# A minibinder against a DUF3263 domain-containing protein

The surface this binder covered was built around a tryptophan in a loop and a phenylalanine on a helix, with charged side chains at the rim and a stretch near the C-terminus to one side. It belonged to a DUF3263 domain-containing protein from Actinomycetes.

Target sequence: MTSIMTTELLDFEEQWPRWSGRKDEAIRARFGVPPARYFQLLEHAIDTREALEARPILVRRLLRQRAVGGRRNAS

Starting design, an 86-residue minibinder: SEEEEVRELYKRILKKLEEIEKLKPEEQKKELKKIEKELREFKEKKPFSEEVKSKLEAAIDIARAARKGLLSVEELKEYFQSQIKQ

Predicted starting complex, target first:
Amino acid sequence: MTSIMTTELLDFEEQWPRWSGRKDEAIRARFGVPPARYFQLLEHAIDTREALEARPILVRRLLRQRAVGGRRNAS
Amino acid sequence: SEEEEVRELYKRILKKLEEIEKLKPEEQKKELKKIEKELREFKEKKPFSEEVKSKLEAAIDIARAARKGLLSVEELKEYFQSQIKQ
Repeated sequence: MTSIMTTELLDFEEQWPRWSGRKDEAIRARFGVPPARYFQLLEHAIDTREALEARPILVRRLLRQRAVGGRRNAS
Repeated sequence: SEEEEVRELYKRILKKLEEIEKLKPEEQKKELKKIEKELREFKEKKPFSEEVKSKLEAAIDIARAARKGLLSVEELKEYFQSQIKQ
């Protein structure tokens, strides 16, 4: 229901890069959603051109982390 | 009570996450998928209240987020620790 802008999600993730109880509370306060919903939105947002243009370093890092699930341990 | 059953589940999951943290990333992903399934099966075993079902759904989704690389296993442990305190 809530319309949350991609840039708002990215700005927040950059301010709060690690999950914690404080981040949990901040997500609820800032976006009015539980952390699980926040992460669903973030998962989809990092696939957009808008996200890559707004926060290229963050987005590339998150995309790399998503891809590593079957890590290629070449070196 | 429902709350106590969930807390005991989360304590068991936390212990599993301690071991999962030691694994290689690809093995961690495999084990996190099992964590997701365990949570889902637990949610479906009983007609829990809507409040408790919502809490369990959140835990499932966070475990999925960890499997997708949006949280580390260490951070997922912190999530479950915080939920046990409640």

All structures, and the effect of every swap, were inferred by computation rather than measured. Each variant was made from the best design so far and compared with it.

## The end of helix 3 and the following loop

Consider K68R. Relative to the starting design, it lowered the predicted affinity. Binder Lys68, at the end of helix 3, had rested against target Glu43, but with arginine the binder could not be placed reliably. Both side chains are positive, so charge alone was apparently not enough here.

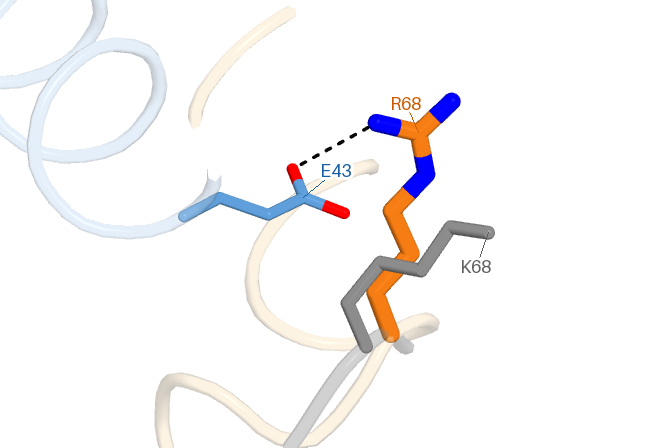
K68R beside target Glu43, with the old side chain in gray, the new one in orange and the target in blue. Each close-up shows one of several predicted models, with close polar atoms joined by dashes; the description keeps to bonds found in a majority of the models.

All told, the L71V variant was predicted to bind more weakly. Leu71, in the binder's loop, had lain against target Trp19 and Phe39, and valine left the docking uncertain. Valine is shorter and branches next to the backbone, so it may have fitted those rings less well.

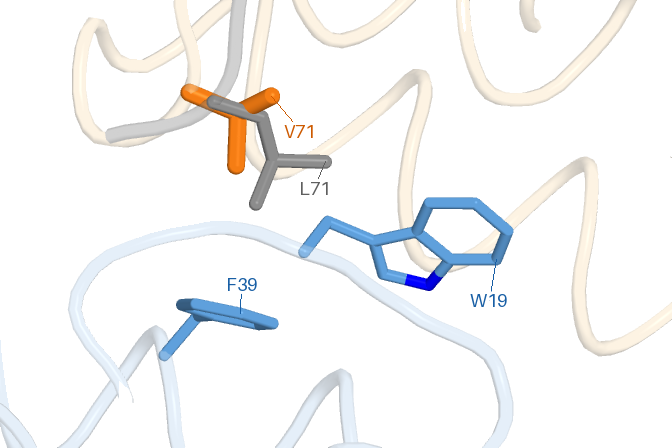
L71V with target Trp19 and Phe39.

Predicted affinity after L70Q was reduced. Binder Leu70 had touched target Phe39 and Glu43, whereas the variant had no dependable bound arrangement. A polar amide, which is costly to take out of water, probably made a poor cover for the phenylalanine ring.

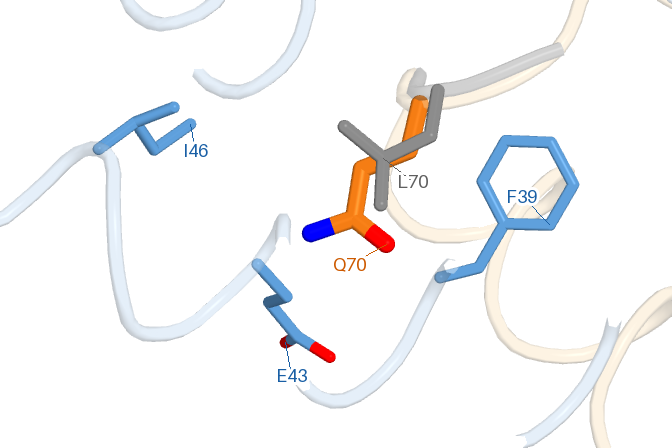
L70Q laid onto the earlier design's pose, with target Phe39, Glu43 and Ile46.

## The flanking helices

Consider Q83V, which lowered the computed affinity. Gln83, in binder helix 4, had made no consistent contact with the target, yet valine left the binder's placement in doubt. The contacts did not explain this result.

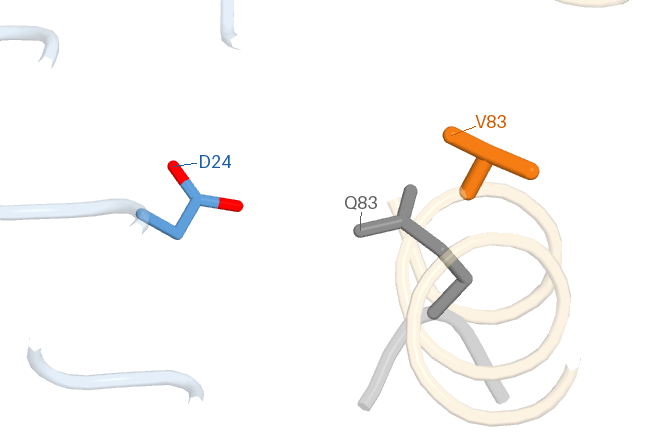
Q83V with target Asp24.

On balance, the E26D variant was expected to bind about as well as the starting design, which remained the best so far. Glu26, in binder helix 2, had only grazed target Gly69, and the shorter aspartate made no lasting contact. A salt bridge from binder Glu75 to target Arg18 also disappeared, suggesting that neither interaction contributed much.

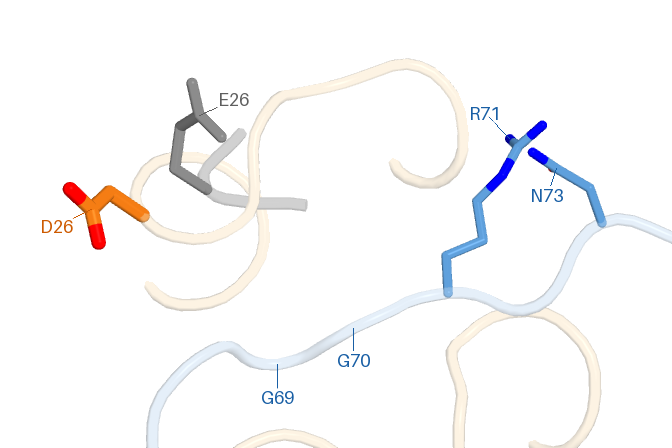
E26D near target Gly69, Gly70, Arg71 and Asn73.

## Along helices 3 and 4

Modelled affinity after I62M was greatly improved, and this variant became the best design so far. Ile62, in binder helix 3, had met target Pro35, Ala36 and Phe39. Methionine kept those partners and also reached target Trp19, although binder Leu71 lost touch with Phe39. The longer, unbranched and flexible side chain probably fitted this hydrophobic patch better by spanning both rings.

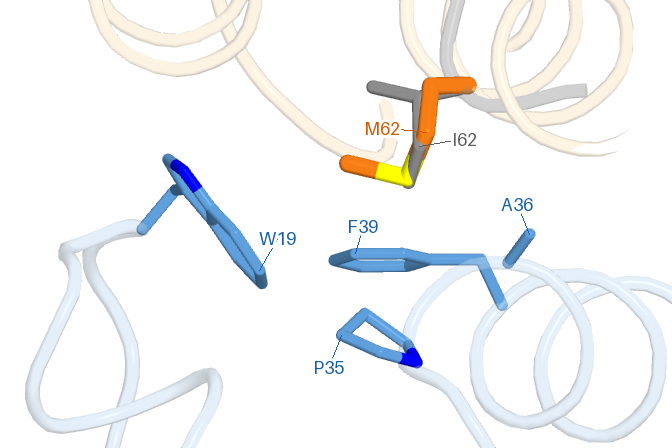
I62M among target Trp19, Pro35, Ala36 and Phe39.

Consider E75Q, made with Met62 in place. It lowered the predicted affinity sharply. Glu75, in binder helix 4, had lain against target Arg18 and Trp19 and hydrogen-bonded to the Trp19 backbone. Glutamine retained only the packing on Trp19. One possible reading is that a long polar side chain was a burden here once it lacked a polar partner.

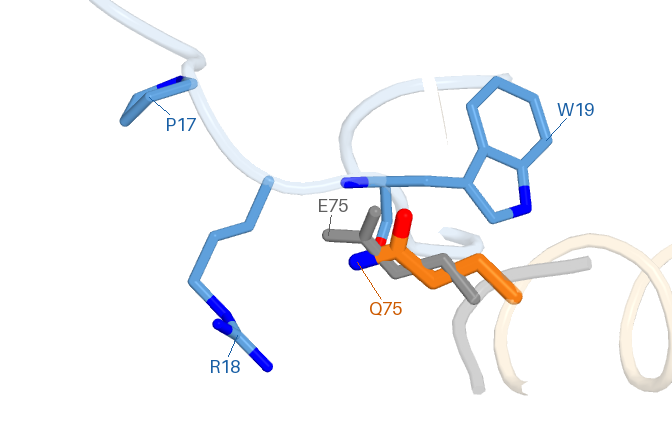
E75Q beside target Pro17, Arg18 and Trp19.

All told, the D61T variant was predicted to bind about the same, and it was not kept. Binder Asp61 had just brushed target Ala36, while threonine settled against both Ala36 and Gln40. The added contact brought no evident benefit.

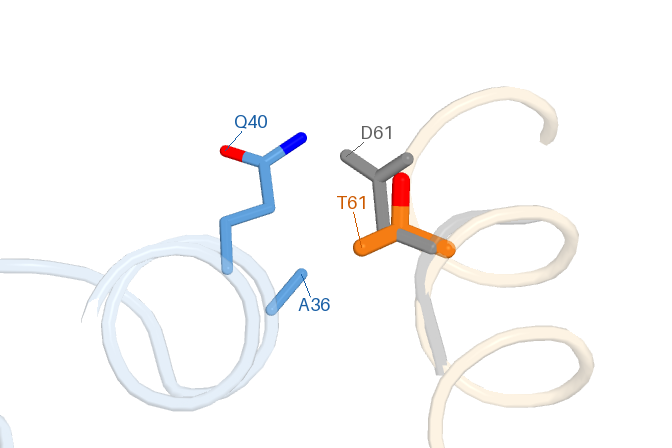
D61T with target Ala36 and Gln40.

Computed affinity after V73A was essentially unchanged, so valine stayed. Neither side chain at this position in binder helix 4 engaged the target consistently. Elsewhere, binder Lys29 lost a contact with target Val68 at no apparent cost.

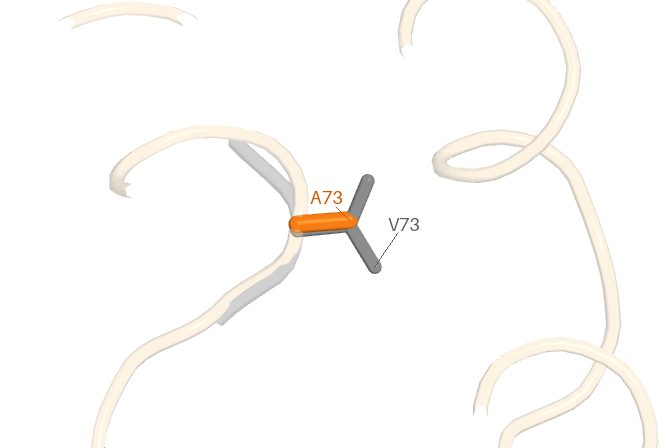
V73A, with no target residue close enough to be drawn.

Consider K68L. Relative to the best design so far, it lowered the expected affinity. Binder Lys68 had lain against target Glu43 and Arg66, and leucine touched both as well. Leucine offers hydrocarbon much as lysine's stem does, so the loss may have come from removing the positive tip near Glu43.

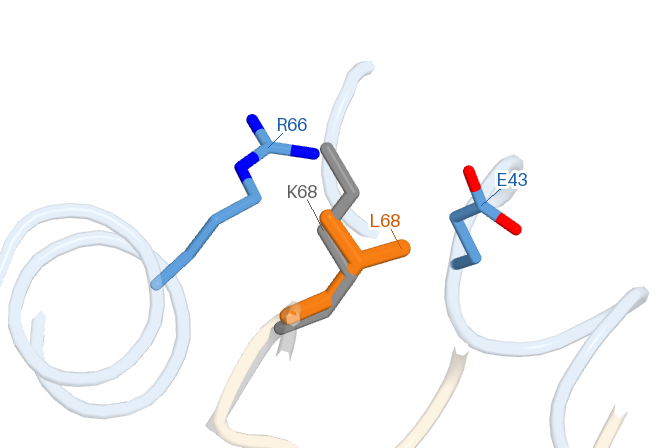
K68L with target Glu43 and Arg66.

Overall, the A65T variant was modelled as binding more weakly. Binder Ala65 had sat against target Phe39, as did threonine, but the neighbours rearranged. Binder Leu70 traded Phe39 for target Leu62, and binder Leu71 regained Phe39. The larger, partly polar side chain may have crowded the ring, and threonine also suits a helix less well than alanine.

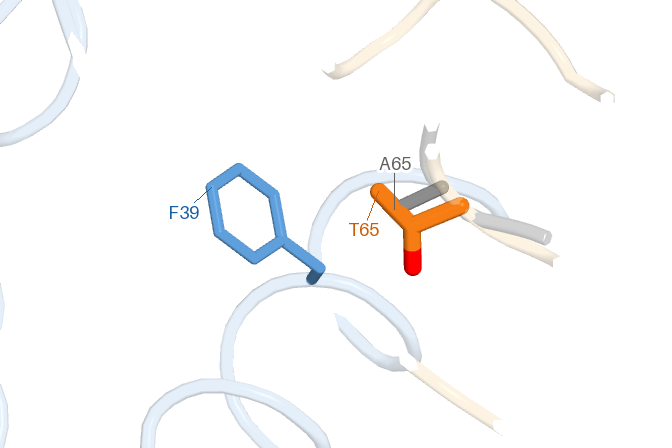
A65T against target Phe39.

Predicted affinity after E75G was improved, and Gly75 joined Met62 in the best design so far. Glycine gave up the glutamate's contact with target Arg18 and its hydrogen bond to Trp19, and only skimmed the tryptophan. Meanwhile, binder Leu71 recovered target Phe39, and binder Lys29 gained a hydrogen bond to the backbone of target Arg66. Removing the side chain may have let the binder settle in a way that glutamine's bulk did not allow.

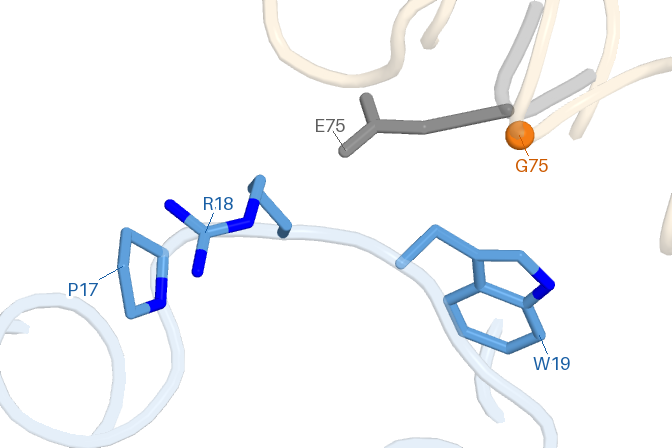
E75G beside target Pro17, Arg18 and Trp19.

## The aromatic patch and its rim

Consider M62E, which lowered the modelled affinity greatly. Binder Met62 had nestled among target Trp19, Pro35, Ala36 and Phe39, and with glutamate no trustworthy complex emerged. The two side chains are of similar size, so the likely cost was putting a charge on a nonpolar surface.

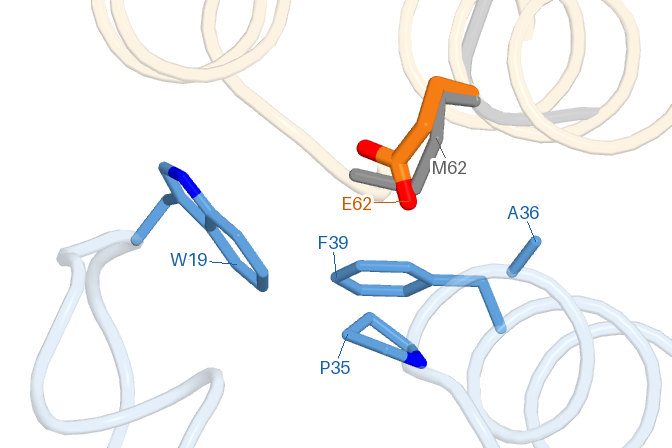
M62E laid onto the earlier design's pose, with target Trp19, Pro35, Ala36 and Phe39.

All told, the K29L variant was expected to bind more weakly. Lys29, in binder helix 2, had hydrogen-bonded to the backbone of target Gln65 and Arg66 and leaned on Val68. Leucine, whose side chain cannot donate a hydrogen bond, touched only target Gly69. A new salt bridge between binder Lys68 and target Glu43 apparently did not make up the difference.

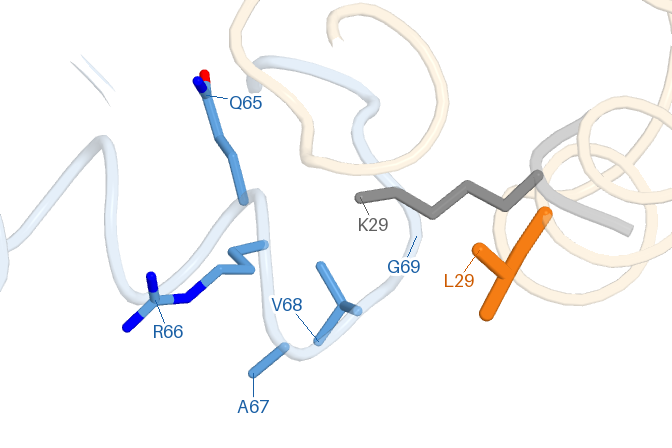
K29L along the target stretch from Gln65 to Gly69.

Computed affinity after L71W was much reduced. Binder Leu71 had bridged target Trp19 and Phe39, but with tryptophan the binding geometry became uncertain. The indole was probably too large. Taken with the earlier valine swap, this suggested a site sensitive to shape as well as hydrophobicity.

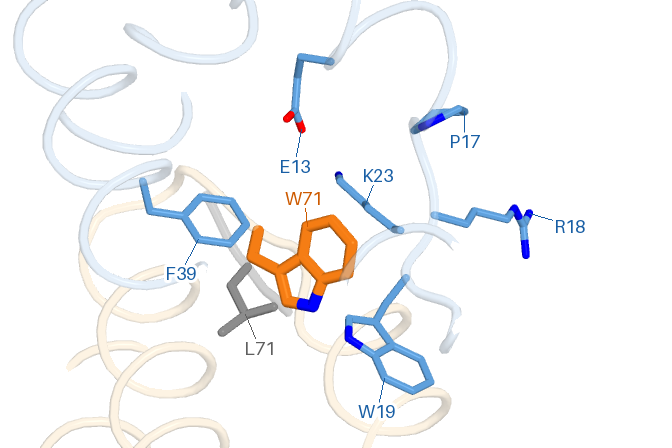
L71W with target residues including Arg18, Trp19 and Phe39.

Consider K68D. It lowered the predicted affinity steeply. Binder Lys68 had contacted target Glu43 and Arg66; aspartate still touched Arg66 but brought a negative charge close to Glu43. Hydrogen bonds to target Gln65 from binder Lys29 and from the backbone of binder Gly69 were also lost. Repulsion between the acids plausibly disturbed this edge of the interface.

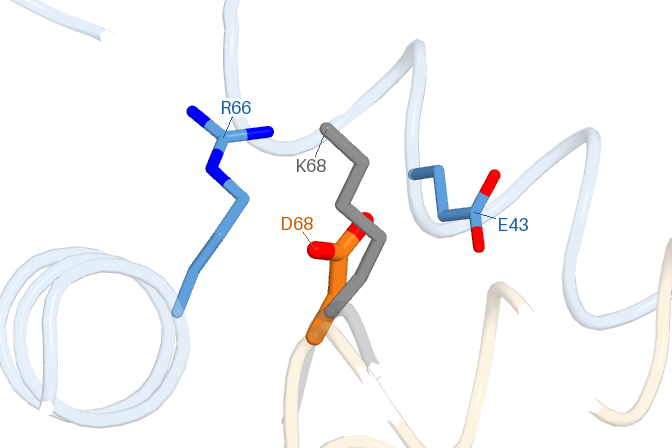
K68D with target Glu43 and Arg66.

On balance, the L70F variant was predicted to bind about equally well, and leucine was retained. Binder Leu70 had covered target Phe39, Leu42 and Glu43, and phenylalanine added Ile46 and Leu62. However, binder Lys29 lost its hydrogen bond to target Arg66, binder Lys68 left target Glu43, and binder Gly69 lost its hydrogen bond to target Gln65. The gains and losses may have cancelled.

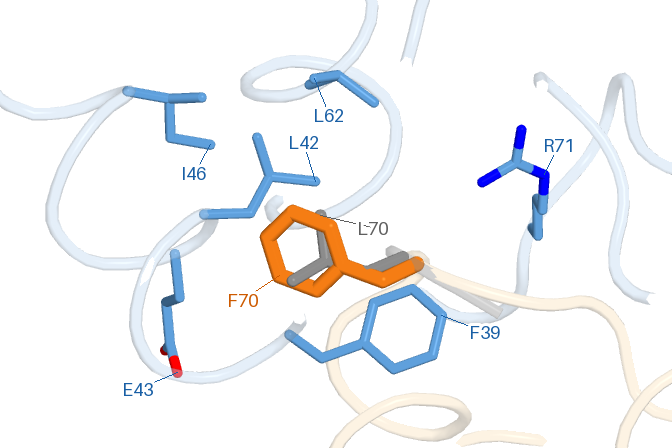
L70F among target Phe39, Leu42, Glu43, Ile46 and Leu62.

Expected affinity after K68W was greatly reduced. Like the binder's lysine, tryptophan touched target Glu43 and Arg66. It also formed a backbone-to-backbone hydrogen bond with Arg66, and binder Lys29 gained a bond to the backbone of target Val68. These contacts did not explain the drop, though the lost charge and added bulk may have contributed.

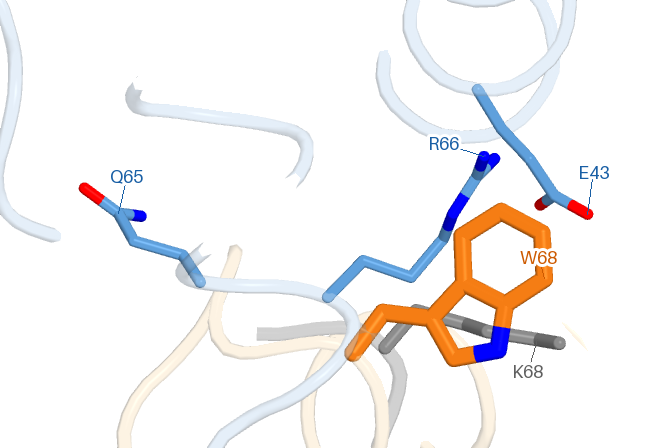
K68W with target Glu43, Gln65 and Arg66.

## The interface as a whole

The best design overall carried I62M and E75G. It was predicted to bind far more strongly than the starting design, and its interface was modelled with confidence.

Final sequence: SEEEEVRELYKRILKKLEEIEKLKPEEQKKELKKIEKELREFKEKKPFSEEVKSKLEAAIDMARAARKGLLSVEGLKEYFQSQIKQ

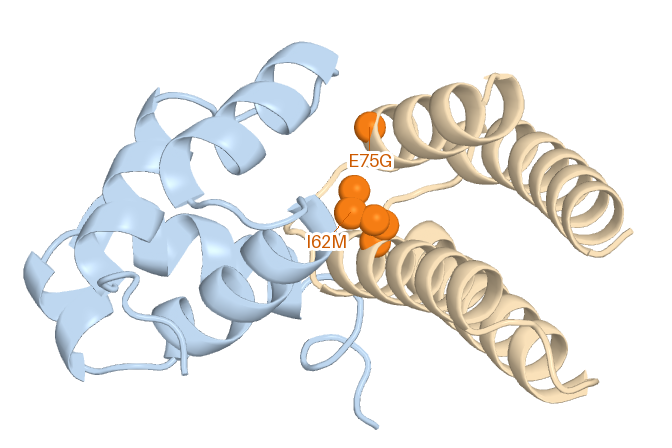
The final complex, with the target in pale blue, the binder in pale orange and the changes from the start as orange spheres.

The predictions favored a closely fitted hydrophobic cover for target Trp19 and Phe39. On the binder, that meant a flexible methionine at 62 and a leucine at 71, each reaching both rings, a small alanine at 65, and leucine or phenylalanine at 70. At binder position 75, beside target Trp19, glycine did better than glutamate, and glutamine did far worse.

At the rim, they favored binder Lys29 as a hydrogen-bond donor to the backbone of target Gln65 and Arg66, and binder Lys68 beside target Glu43, where lysine outdid every replacement tried. Binder Arg64 formed a salt bridge to the same glutamate but was never varied. Binder positions 26, 61 and 73 tolerated the modest swaps made there.

The predictions argued against an acid at binder position 62 or 68, a polar amide at 70, threonine at 65, a smaller or much larger side chain at 71, a hydrophobic replacement for either lysine and, for unclear reasons, valine at 83. They favored side chains of suitable shape and charge over those that merely touched more of the target.